The target here is a VOC domain-containing protein from Allobranchiibus, and the binder is a nanobody. The site poses a mixed chemical problem: acidic and basic side chains sit close together, with small greasy patches and exposed loop backbone between them. A charged binder residue can therefore find a partner and a like-charged neighbor within the same few ångströms, while an uncharged one has little nonpolar surface to cover. All structures and outcomes described here are computed, not measured; each effect on binding is a call drawn from how a structure prediction model rates the interface.

Target sequence: MTQNTEPHAIQGAPSYIELGVEDADRARAFYGALFGWRMNGAAGPGQASTGGLNIGIHDHDPSSLLEVFFTVHDLDSAIAKVAELGGRIVGDIHAESAEFGRWVECDDDQGVRFGLRQPAG
Starting binder: EVQLVESGGGVVQPGGSLRLSCVASRITYIIPLMAWYRQTPGNQRDWLATIDDRGRTRYADSVKGRFTVSRDNAKNTVYLQMNSLRPEDTALYYCRDQRFGYWGQGTLVTVSS

Predicted structure:
């Protein structure tokens, strides 16, 4: 094994953020003006890169939340541990993709929404 | 991959009601953020309503007061109750996983006398 490690391979490190907003075009305008974000696509939902993390944006979301996805090395083990610790899975495990890997949404034992993500290897 | 299946479409007279259903094919999960859309030929799909896994909702102005989105998590089903239907509500109705963009195949609603 080389001495190099991937920056976001650390267990428990945040590696993606999903932003839920009412209006994605307003979010593009707001964060574009505030931070200089450049989103893919011309309009509507999409992704922005901040140089360290990708941020997905979706619209028509009454929750208006930021959801952080944390990296785990073994998603199945992490899911079992979430349940053991009093949390729960929200939805199901999504299939691997080259861009994101396997992932699932959770609530912790107090109802705080977060994501777990096992990057493609 | 998630598969969403809409049902409950049909032909109704103006002023009538219909209830649409959206069922996820992998019944072991609850859709965290589901939306309803509709589409007429030659047009983009129009957003109608959103519901999250805790029951919070949003509605497009065009359907507010007439349409109600709800869910039954025991059945892995999200519903769209459509009341006071009008001819302009004639469309193909879709459910969608709103966070990640997966679509159902649609169910047709026709409002005509």
């Amino acid at each position: 094994m080389t001495q190099n490690t991937e920056p976001h391979a650390i267990q428990g490190a945040p590696s993606y953020i999903e932003l839920g907003v009412e209006d994605a075009d307003r979010a593009r305008a707001f964060y574009g003006a505030l931070f200089g974000w450049r989103m893919n696509g011309a309009a509507g939902p999409g992704q922005a890169s901040t140089g360290g993390l990708n941020i997905g944006i979706h619209d028509h979301d009454p929750s208006s939340l930021l959801e952080v996805f944390f990296t785990v090395h073994d998603l199945d083990s992490a899911i079992a541990k979430v349940a053991e610790l009093g949390g729960r899975i929200v939805g199901d495990i999504h299939a691997e993709s080259a861009e994101f890997g396997r992932w699932v949404e959770c609530d912790d034992d107090q109802g705080v929404r977060f994501g777990l993500r096992q990057p493609a290897g | 991959e998630v598969q969403l299946v809409e049902s409950g479409g049909g032909v109704v007279q103006p002023g009538g009601s219909l209830r649409l259903s959206c069922v996820a094919s992998r019944i072991t999960y609850i859709i965290p953020l589901m939306a309803w859309y509709r589409q007429t030929p030659g047009n983009q799909r129009d957003w109608l309503a959103t519901i999250d896994d805790r029951g919070r909702t949003r509605y497009a102005d065009s359907v507010k007061g007439r349409f109600t989105v709800s869910r039954d998590n025991a059945k892995n089903t999200v519903y769209l109750q459509m009341n006071s239907l009008r001819p302009e509500d004639t469309a193909l109705y879709y459910c969608r996983d709103q966070r990640f963009g997966y679509w159902g195949q649609g169910t047709l609603v026709t409002v005509s006398s």

Numbering runs sequentially along each chain as shown, so binder positions do not follow an antibody numbering scheme. On the target, the acids include Glu22, Asp61, Glu105 and Asp107, the bases Arg88 and Arg113, and the nonpolar spots Pro62, Val90 and Trp103. The starting binder is the first template.

The first candidate carries L33S, in CDR1. Leu33 of the binder packs against the target's Asp61. If the binder is given L33S, it will likely bind the target worse, so the template stands. The model does not settle on a trustworthy placement for Ser33. Serine is probably too small and polar to replace leucine's packing surface.

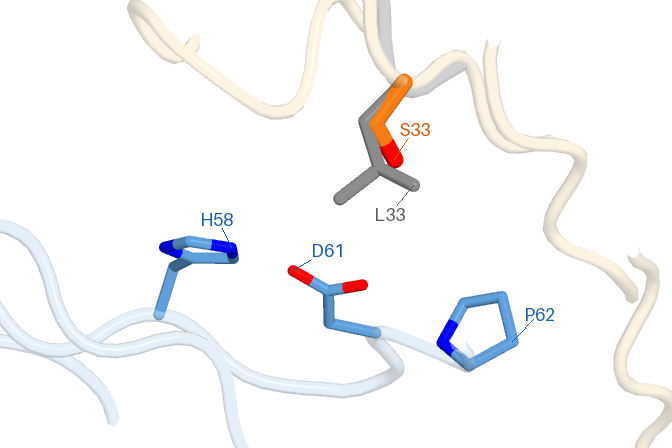
L33S laid onto the earlier design's pose, with the old side chain gray, the new one orange and target residues His58, Asp61 and Pro62 blue. Only one of the repeated predictions is pictured each time, with dashes for its possible hydrogen bonds; the discussion ignores those that don't recur across predictions.

The next candidate is R99I, in CDR3. Arg99 packs on the target's His58 and forms salt bridges with its Glu67 and Glu105. Under R99I, the interface with the target is predicted to become far weaker, and the template is kept. No reliable contacts can be read for Ile99, but isoleucine has no charge to offer two acids, which likely accounts for much of the loss.

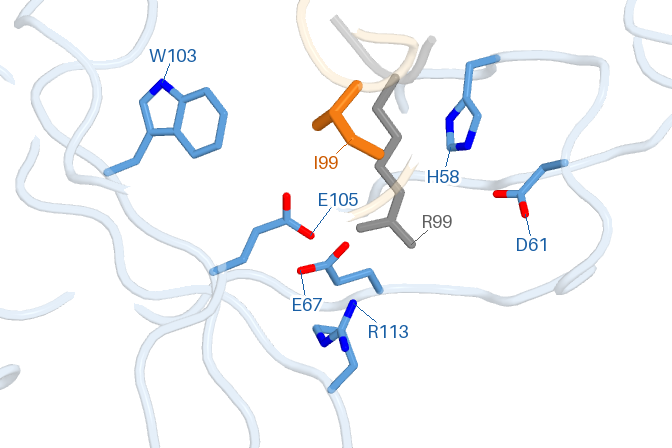
R99I laid onto the earlier design's pose, with target residues His58, Asp61, Glu67, Trp103, Glu105 and Arg113.

Two CDR2 mutations come together in the following candidate, T50R and R58S. Thr50 packs on the target's His60 and Pro62, and its side chain hydrogen-bonds to the backbone of His60; Arg58 packs on Glu22 and Pro62 and forms a salt bridge with Glu22. Engineered into the template, the pair is predicted to loosen binding to the target severely, and neither mutation is kept. The modelled contacts of both new residues are too uncertain to interpret. Arginine may be too bulky for threonine's place, but the pair alone cannot apportion the blame.

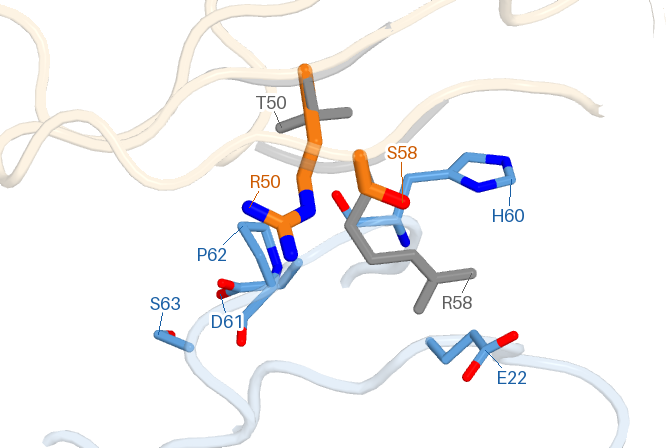
T50R and R58S laid onto the earlier design's pose, with target residues Glu22, His60, Asp61, Pro62 and Ser63.

Another double candidate joins D53N in CDR2 to F100L in CDR3. Asp53 forms salt bridges with the target's Arg88 and Arg113, though its like-charged neighbor Asp107 is close; Phe100 packs on Trp103. Summed up in a word, the predicted effect of the pair is "worse", and the template does not change. Neither new residue has a dependable modelled position. Asparagine gives up the negative charge and leucine the aromatic ring, and either loss could matter.

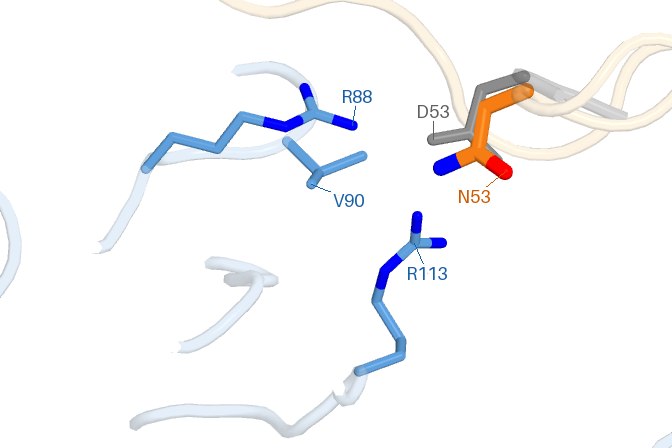
D53N laid onto the earlier design's pose, with target residues Arg88, Val90 and Arg113.

I30Y returns to CDR1. Ile30 pairs with the target's Gly91 through a backbone-to-backbone hydrogen bond. A note on I30Y: it improves predicted affinity for the target, and Tyr30 enters the template. The new residue hydrogen-bonds to Arg88 in place of the Gly91 pairing. Nearby, the binder's Asp52 gains a hydrogen bond to Ser63, while Tyr29 no longer packs on Asp92. Tyrosine's polar, aromatic side chain plausibly suits this mixed surface better than isoleucine's.

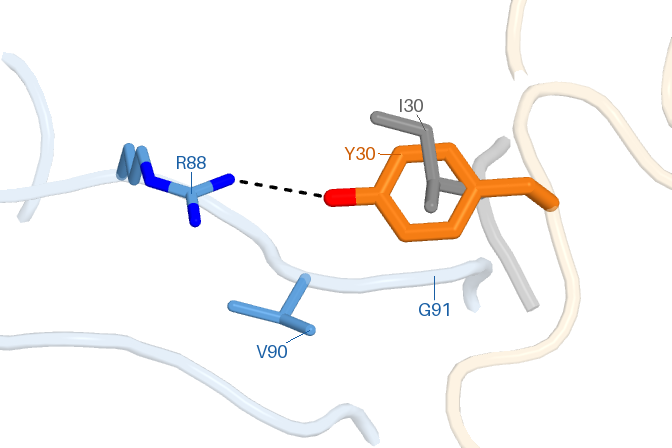
I30Y in close-up, with target residues Arg88, Val90 and Gly91.

D53V tests CDR2 again. In the current template, Asp53 forms a salt bridge with the target's Arg113 and sits near Asp107. With D53V on the binder, predicted binding is far down against the template, which remains as it was. Val53 has no clearly resolved contacts. Valine escapes the repulsion from Asp107 but cannot pair with an arginine, and that second effect probably dominates.

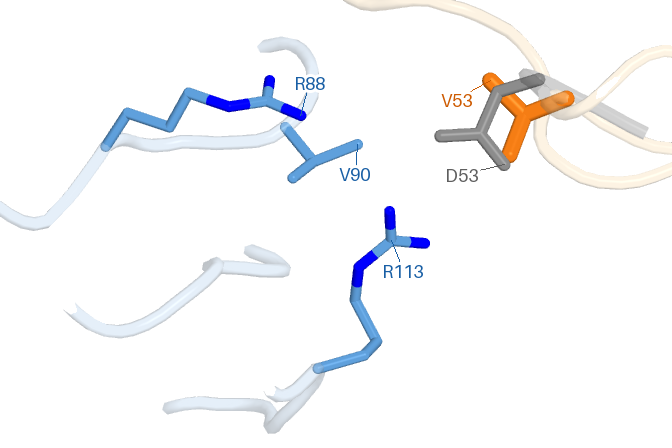
D53V in close-up, with target residues Arg88, Val90 and Arg113.

The next candidate combines D52T in CDR2 with R99E in CDR3. Asp52 packs on the target's Pro62 and hydrogen-bonds to Ser63. Arg99 packs on Glu18 and His58 and forms salt bridges with Asp61, Glu67 and Glu105, with Arg113 close by. If the binder is given both mutations, it will likely bind the target much worse, so both are dropped. The model gives no firm picture of either replacement. Glu99 would place a negative charge among acids, a likely source of repulsion, though the share due to D52T is unknown.

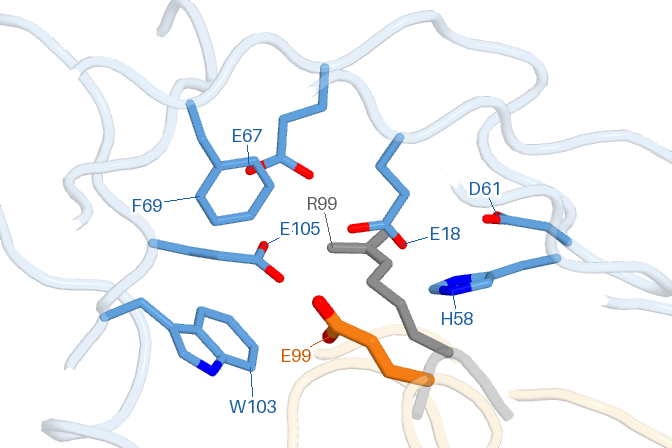
R99E in close-up, with target residues Glu18, His58, Asp61, Glu67, Phe69, Trp103 and Glu105.

D53Y puts an aromatic residue at the CDR2 position where Asp53 bridges to the target's Arg113 near Asp107. Under D53Y, the predicted interface becomes far weaker, and Asp53 stays. Where Tyr53 settles is unclear. Its ring adds surface but no negative charge, so it probably cannot stand in for the aspartate.

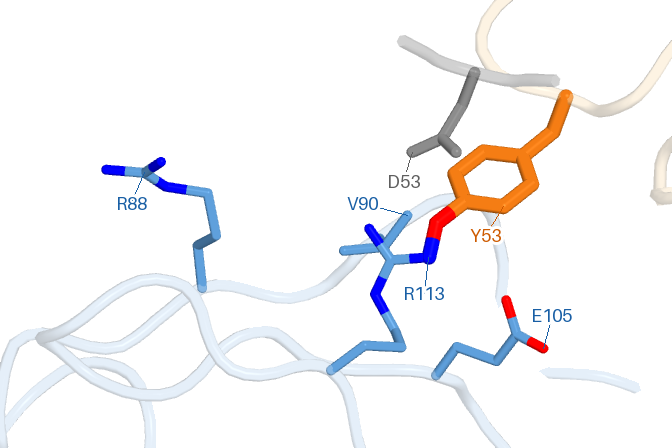
D53Y in close-up, with target residues Arg88, Val90, Glu105 and Arg113.

R58S now appears alone, on the template with Tyr30. Arg58, in CDR2, packs on the target's Glu22 and forms a salt bridge with it. Engineered into the template, R58S is predicted to tighten binding to the target, and Ser58 is carried forward. Serine keeps a hydrogen bond to Glu22; Tyr29 regains its packing on Asp92, while Asp52 loses its hydrogen bond to Ser63. These contacts do not plainly explain the gain, since a salt bridge is given up. The result does make T50R the likelier culprit in the earlier pair, allowing for the different template.

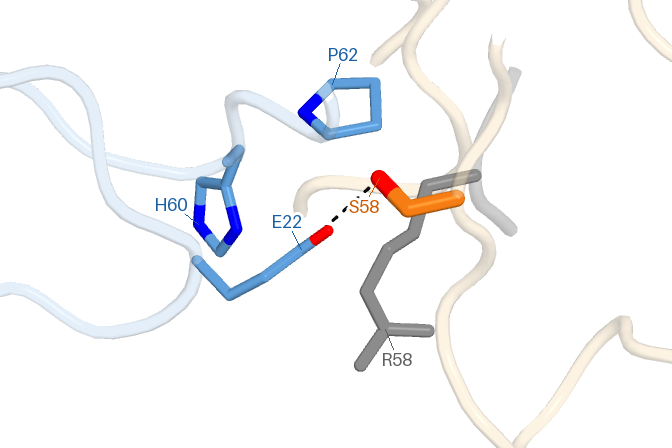
R58S in close-up, with target residues Glu22, His60 and Pro62.

R54L changes another CDR2 arginine. Arg54 forms a salt bridge with the target's Asp107 and hydrogen-bonds through its side chain to the backbone of Gly111, despite nearby Arg113. In a word, the predicted result of R54L is "worse", and Arg54 remains. Leu54 keeps no lasting contact with the target, probably because it can offer neither charge nor hydrogen bonds.

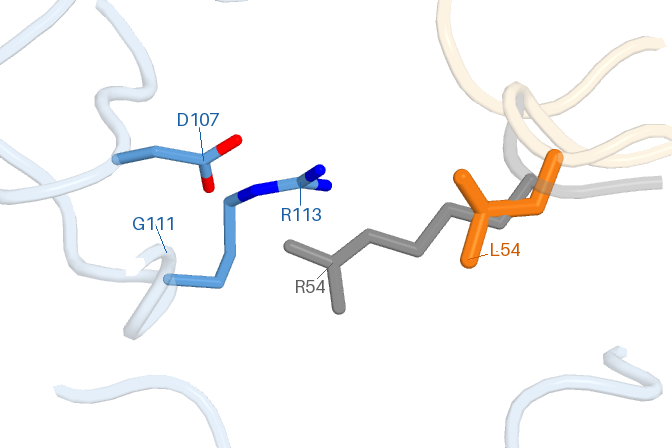
R54L in close-up, with target residues Asp107, Gly111 and Arg113.

R54S places a small polar residue at the same point, where Arg54 engages Asp107 and the Gly111 backbone. A note on R54S: it weakens predicted affinity for the target, so the template is unchanged. Ser54 also finds no stable partner, and Pro32 of the binder stops packing on Gly91. Serine is polar but short and uncharged, so it likely cannot replace arginine's reach to the acid.

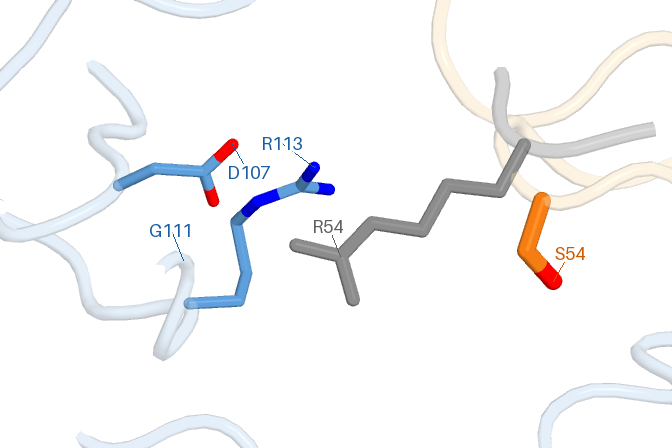
R54S in close-up, with target residues Asp107, Gly111 and Arg113.

L33M revisits CDR1, where Leu33 packs on the target's Asp61. With L33M on the binder, predicted binding is down against the template, and Leu33 is retained. Met33 still packs on Asp61, but other binder contacts disappear: Ile27 with Asp92, Thr50's packing on His60, and Gln98's hydrogen bond to Asp59. Methionine's longer, more flexible side chain may disturb the surrounding fit.

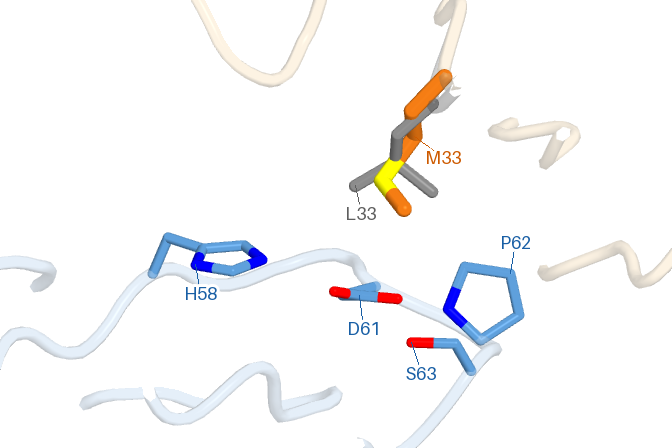
L33M in close-up, with target residues His58, Asp61, Pro62 and Ser63.

S58W acts on the newly installed CDR2 serine, which hydrogen-bonds to the target's Glu22. If the binder is given S58W, it will likely bind the target much worse, and Ser58 stays. Trp58 packs on Glu22 and Pro62, but the hydrogen bond is gone and the binder's Arg56 no longer packs on Pro62. The large ring probably crowds its neighbor.

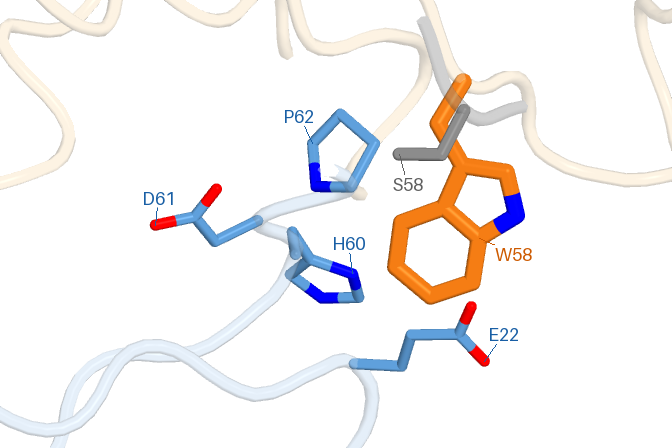
S58W in close-up, with target residues Glu22, His60, Asp61 and Pro62.

P32A trims a CDR1 residue that packs on the target's Val90 and Gly91. Under P32A, the interface is predicted to become weaker, leaving Pro32 in the template. Ala32 makes only marginal contact with Val90 and Arg113, while Ile27 loses Asp92 and Tyr29 loses Ile89. Alanine likely provides too little surface here.

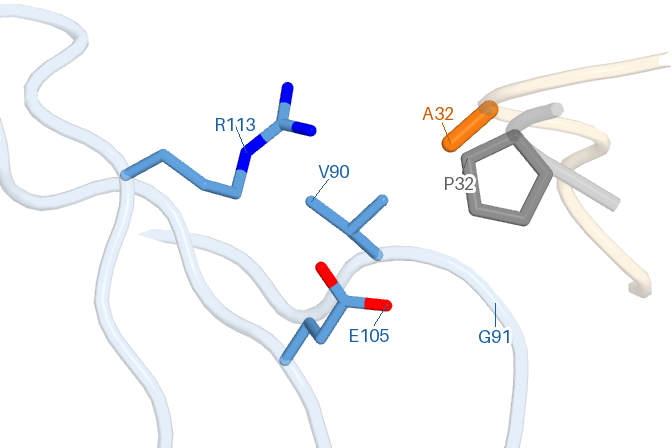
P32A in close-up, with target residues Val90, Gly91, Glu105 and Arg113.

L33K places a positive charge where Leu33 packs on the target's Asp61. Engineered into the template, L33K is predicted to loosen binding to the target greatly, and it is not kept. Lys33 cannot be placed with confidence. A nearby acid might seem to favor lysine, but any such attraction evidently does not make up for losing leucine's compact, nonpolar side chain.

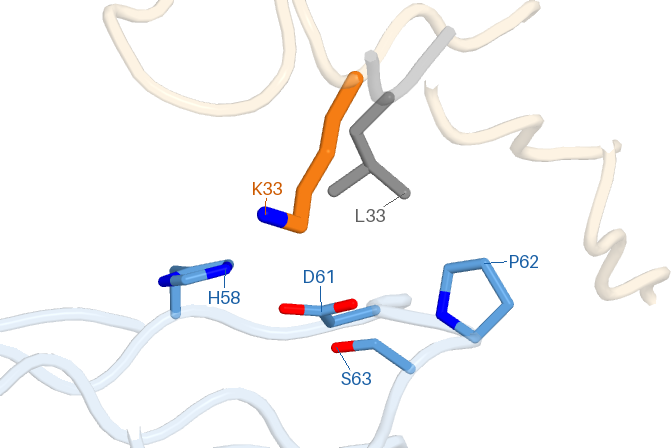
L33K in close-up, with target residues His58, Asp61, Pro62 and Ser63.

R56Y changes a CDR2 arginine that packs on the target's Pro62 and Ser63. Its predicted effect, in a word, is "worse", so Arg56 remains. Tyr56 still packs on Pro62 but not on Ser63. The ring probably covers less of this edge than the long arginine side chain.

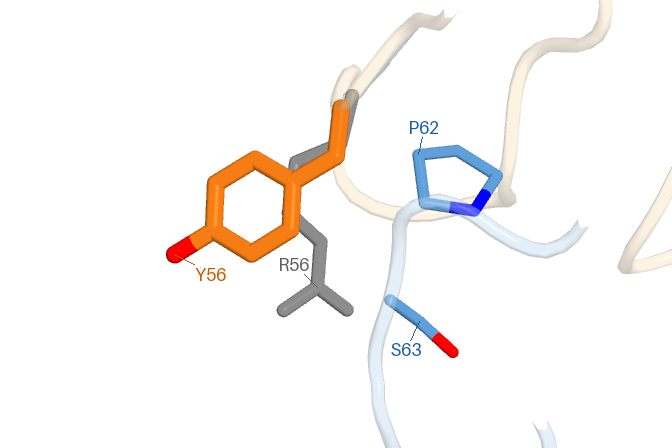
R56Y in close-up, with target residues Pro62 and Ser63.

The next candidate pairs Y30F with P32R in CDR1. Tyr30 packs on the target's Val90, and Pro32 on Val90 and Gly91. A note on the pair: it improves predicted affinity for the target, and both mutations enter the template. Phe30 packs on Val90 and Gly91 and shares a backbone-to-backbone hydrogen bond with Asp92. Arg32 forms salt bridges with Asp61 and Glu105 and packs on Val90 and Glu105, though Arg113 is close. Arg99 gives up its salt bridge with Glu67. The new charge pairing is a plausible source of the gain, but the two mutations are not separated.

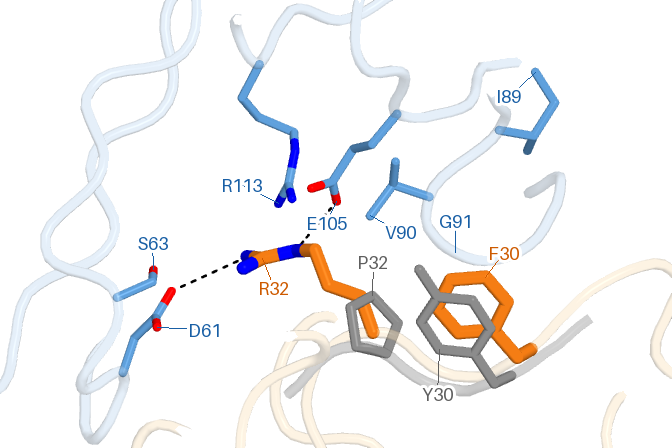
Y30F and P32R in close-up, with target residues Asp61, Ser63, Ile89, Val90, Gly91, Glu105 and Arg113.

F30N and T50L arrive together. Phe30 makes the Val90, Gly91 and Asp92 contacts just described; Thr50 packs on the target's His60 and Pro62 and hydrogen-bonds to the His60 backbone. With both on the binder, predicted binding is far down against the template, so neither is adopted. Contacts at both positions are unresolved. Asparagine lacks the aromatic ring and leucine the hydroxyl, but their separate effects are unknown.

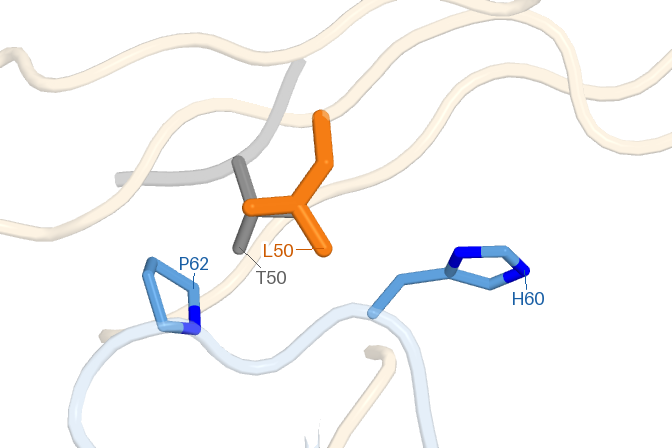
T50L in close-up, with target residues His60 and Pro62.

D53T returns to the CDR2 aspartate, which in this template bridges to the target's Arg88 and Arg113 and packs on Val90. If the binder is given D53T, it will likely bind the target much worse, and Asp53 is kept. Thr53 has no well-defined modelled contacts. Threonine is polar but uncharged, so it probably cannot balance the arginines.

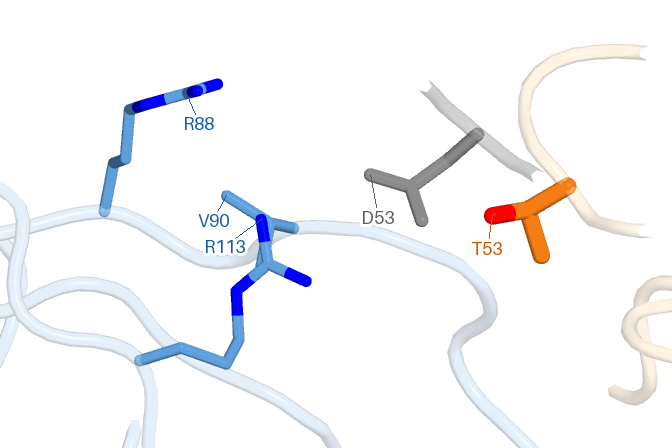
D53T in close-up, with target residues Arg88, Val90 and Arg113.

The overall best is the template carrying I30F, P32R and R58S relative to the starting binder. It is predicted to bind far better than the start, through an interface modelled with confidence.

Final binder: EVQLVESGGGVVQPGGSLRLSCVASRITYFIRLMAWYRQTPGNQRDWLATIDDRGRTSYADSVKGRFTVSRDNAKNTVYLQMNSLRPEDTALYYCRDQRFGYWGQGTLVTVSS

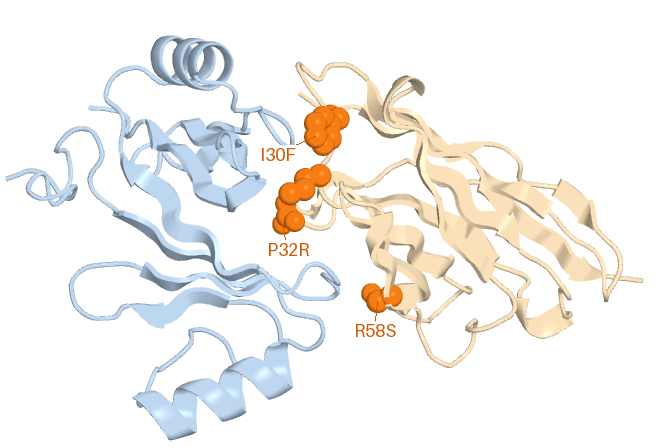
The whole final complex, with the target pale blue, the binder pale orange and the side chains that differ from the start shown as orange spheres.

What the predictions favor at this site is charge placed precisely, supported by modest, well-fitted packing. Position 53 wants a negative charge facing Arg88 and Arg113: valine, tyrosine and threonine each score far worse, and asparagine also does worse, though alongside F100L. Position 54 wants arginine for Asp107 and the Gly111 backbone. Position 99 favors arginine among the target's acids; isoleucine alone is strongly disfavored, and glutamate fails in a pair.

CDR1 asks for an aromatic residue at 30, where tyrosine improves on isoleucine. Whether phenylalanine is better still is unsettled, because it arrives with P32R. Arginine at 32 looks promising for Asp61 and Glu105 with the same caveat, while alanine there is disfavored. Leucine at 33 outperforms serine, methionine and lysine, so neither greasiness nor a matching charge is enough by itself.

In the rest of CDR2, small serine at 58 is preferred to arginine and strongly preferred to tryptophan, and arginine at 56 is preferred to tyrosine. Threonine at 50 is best left alone, although both of its replacements were tried in pairs. The main things to avoid are removing a charge that already has a partner, reversing charge beside the acids, and adding bulk where a small residue fits.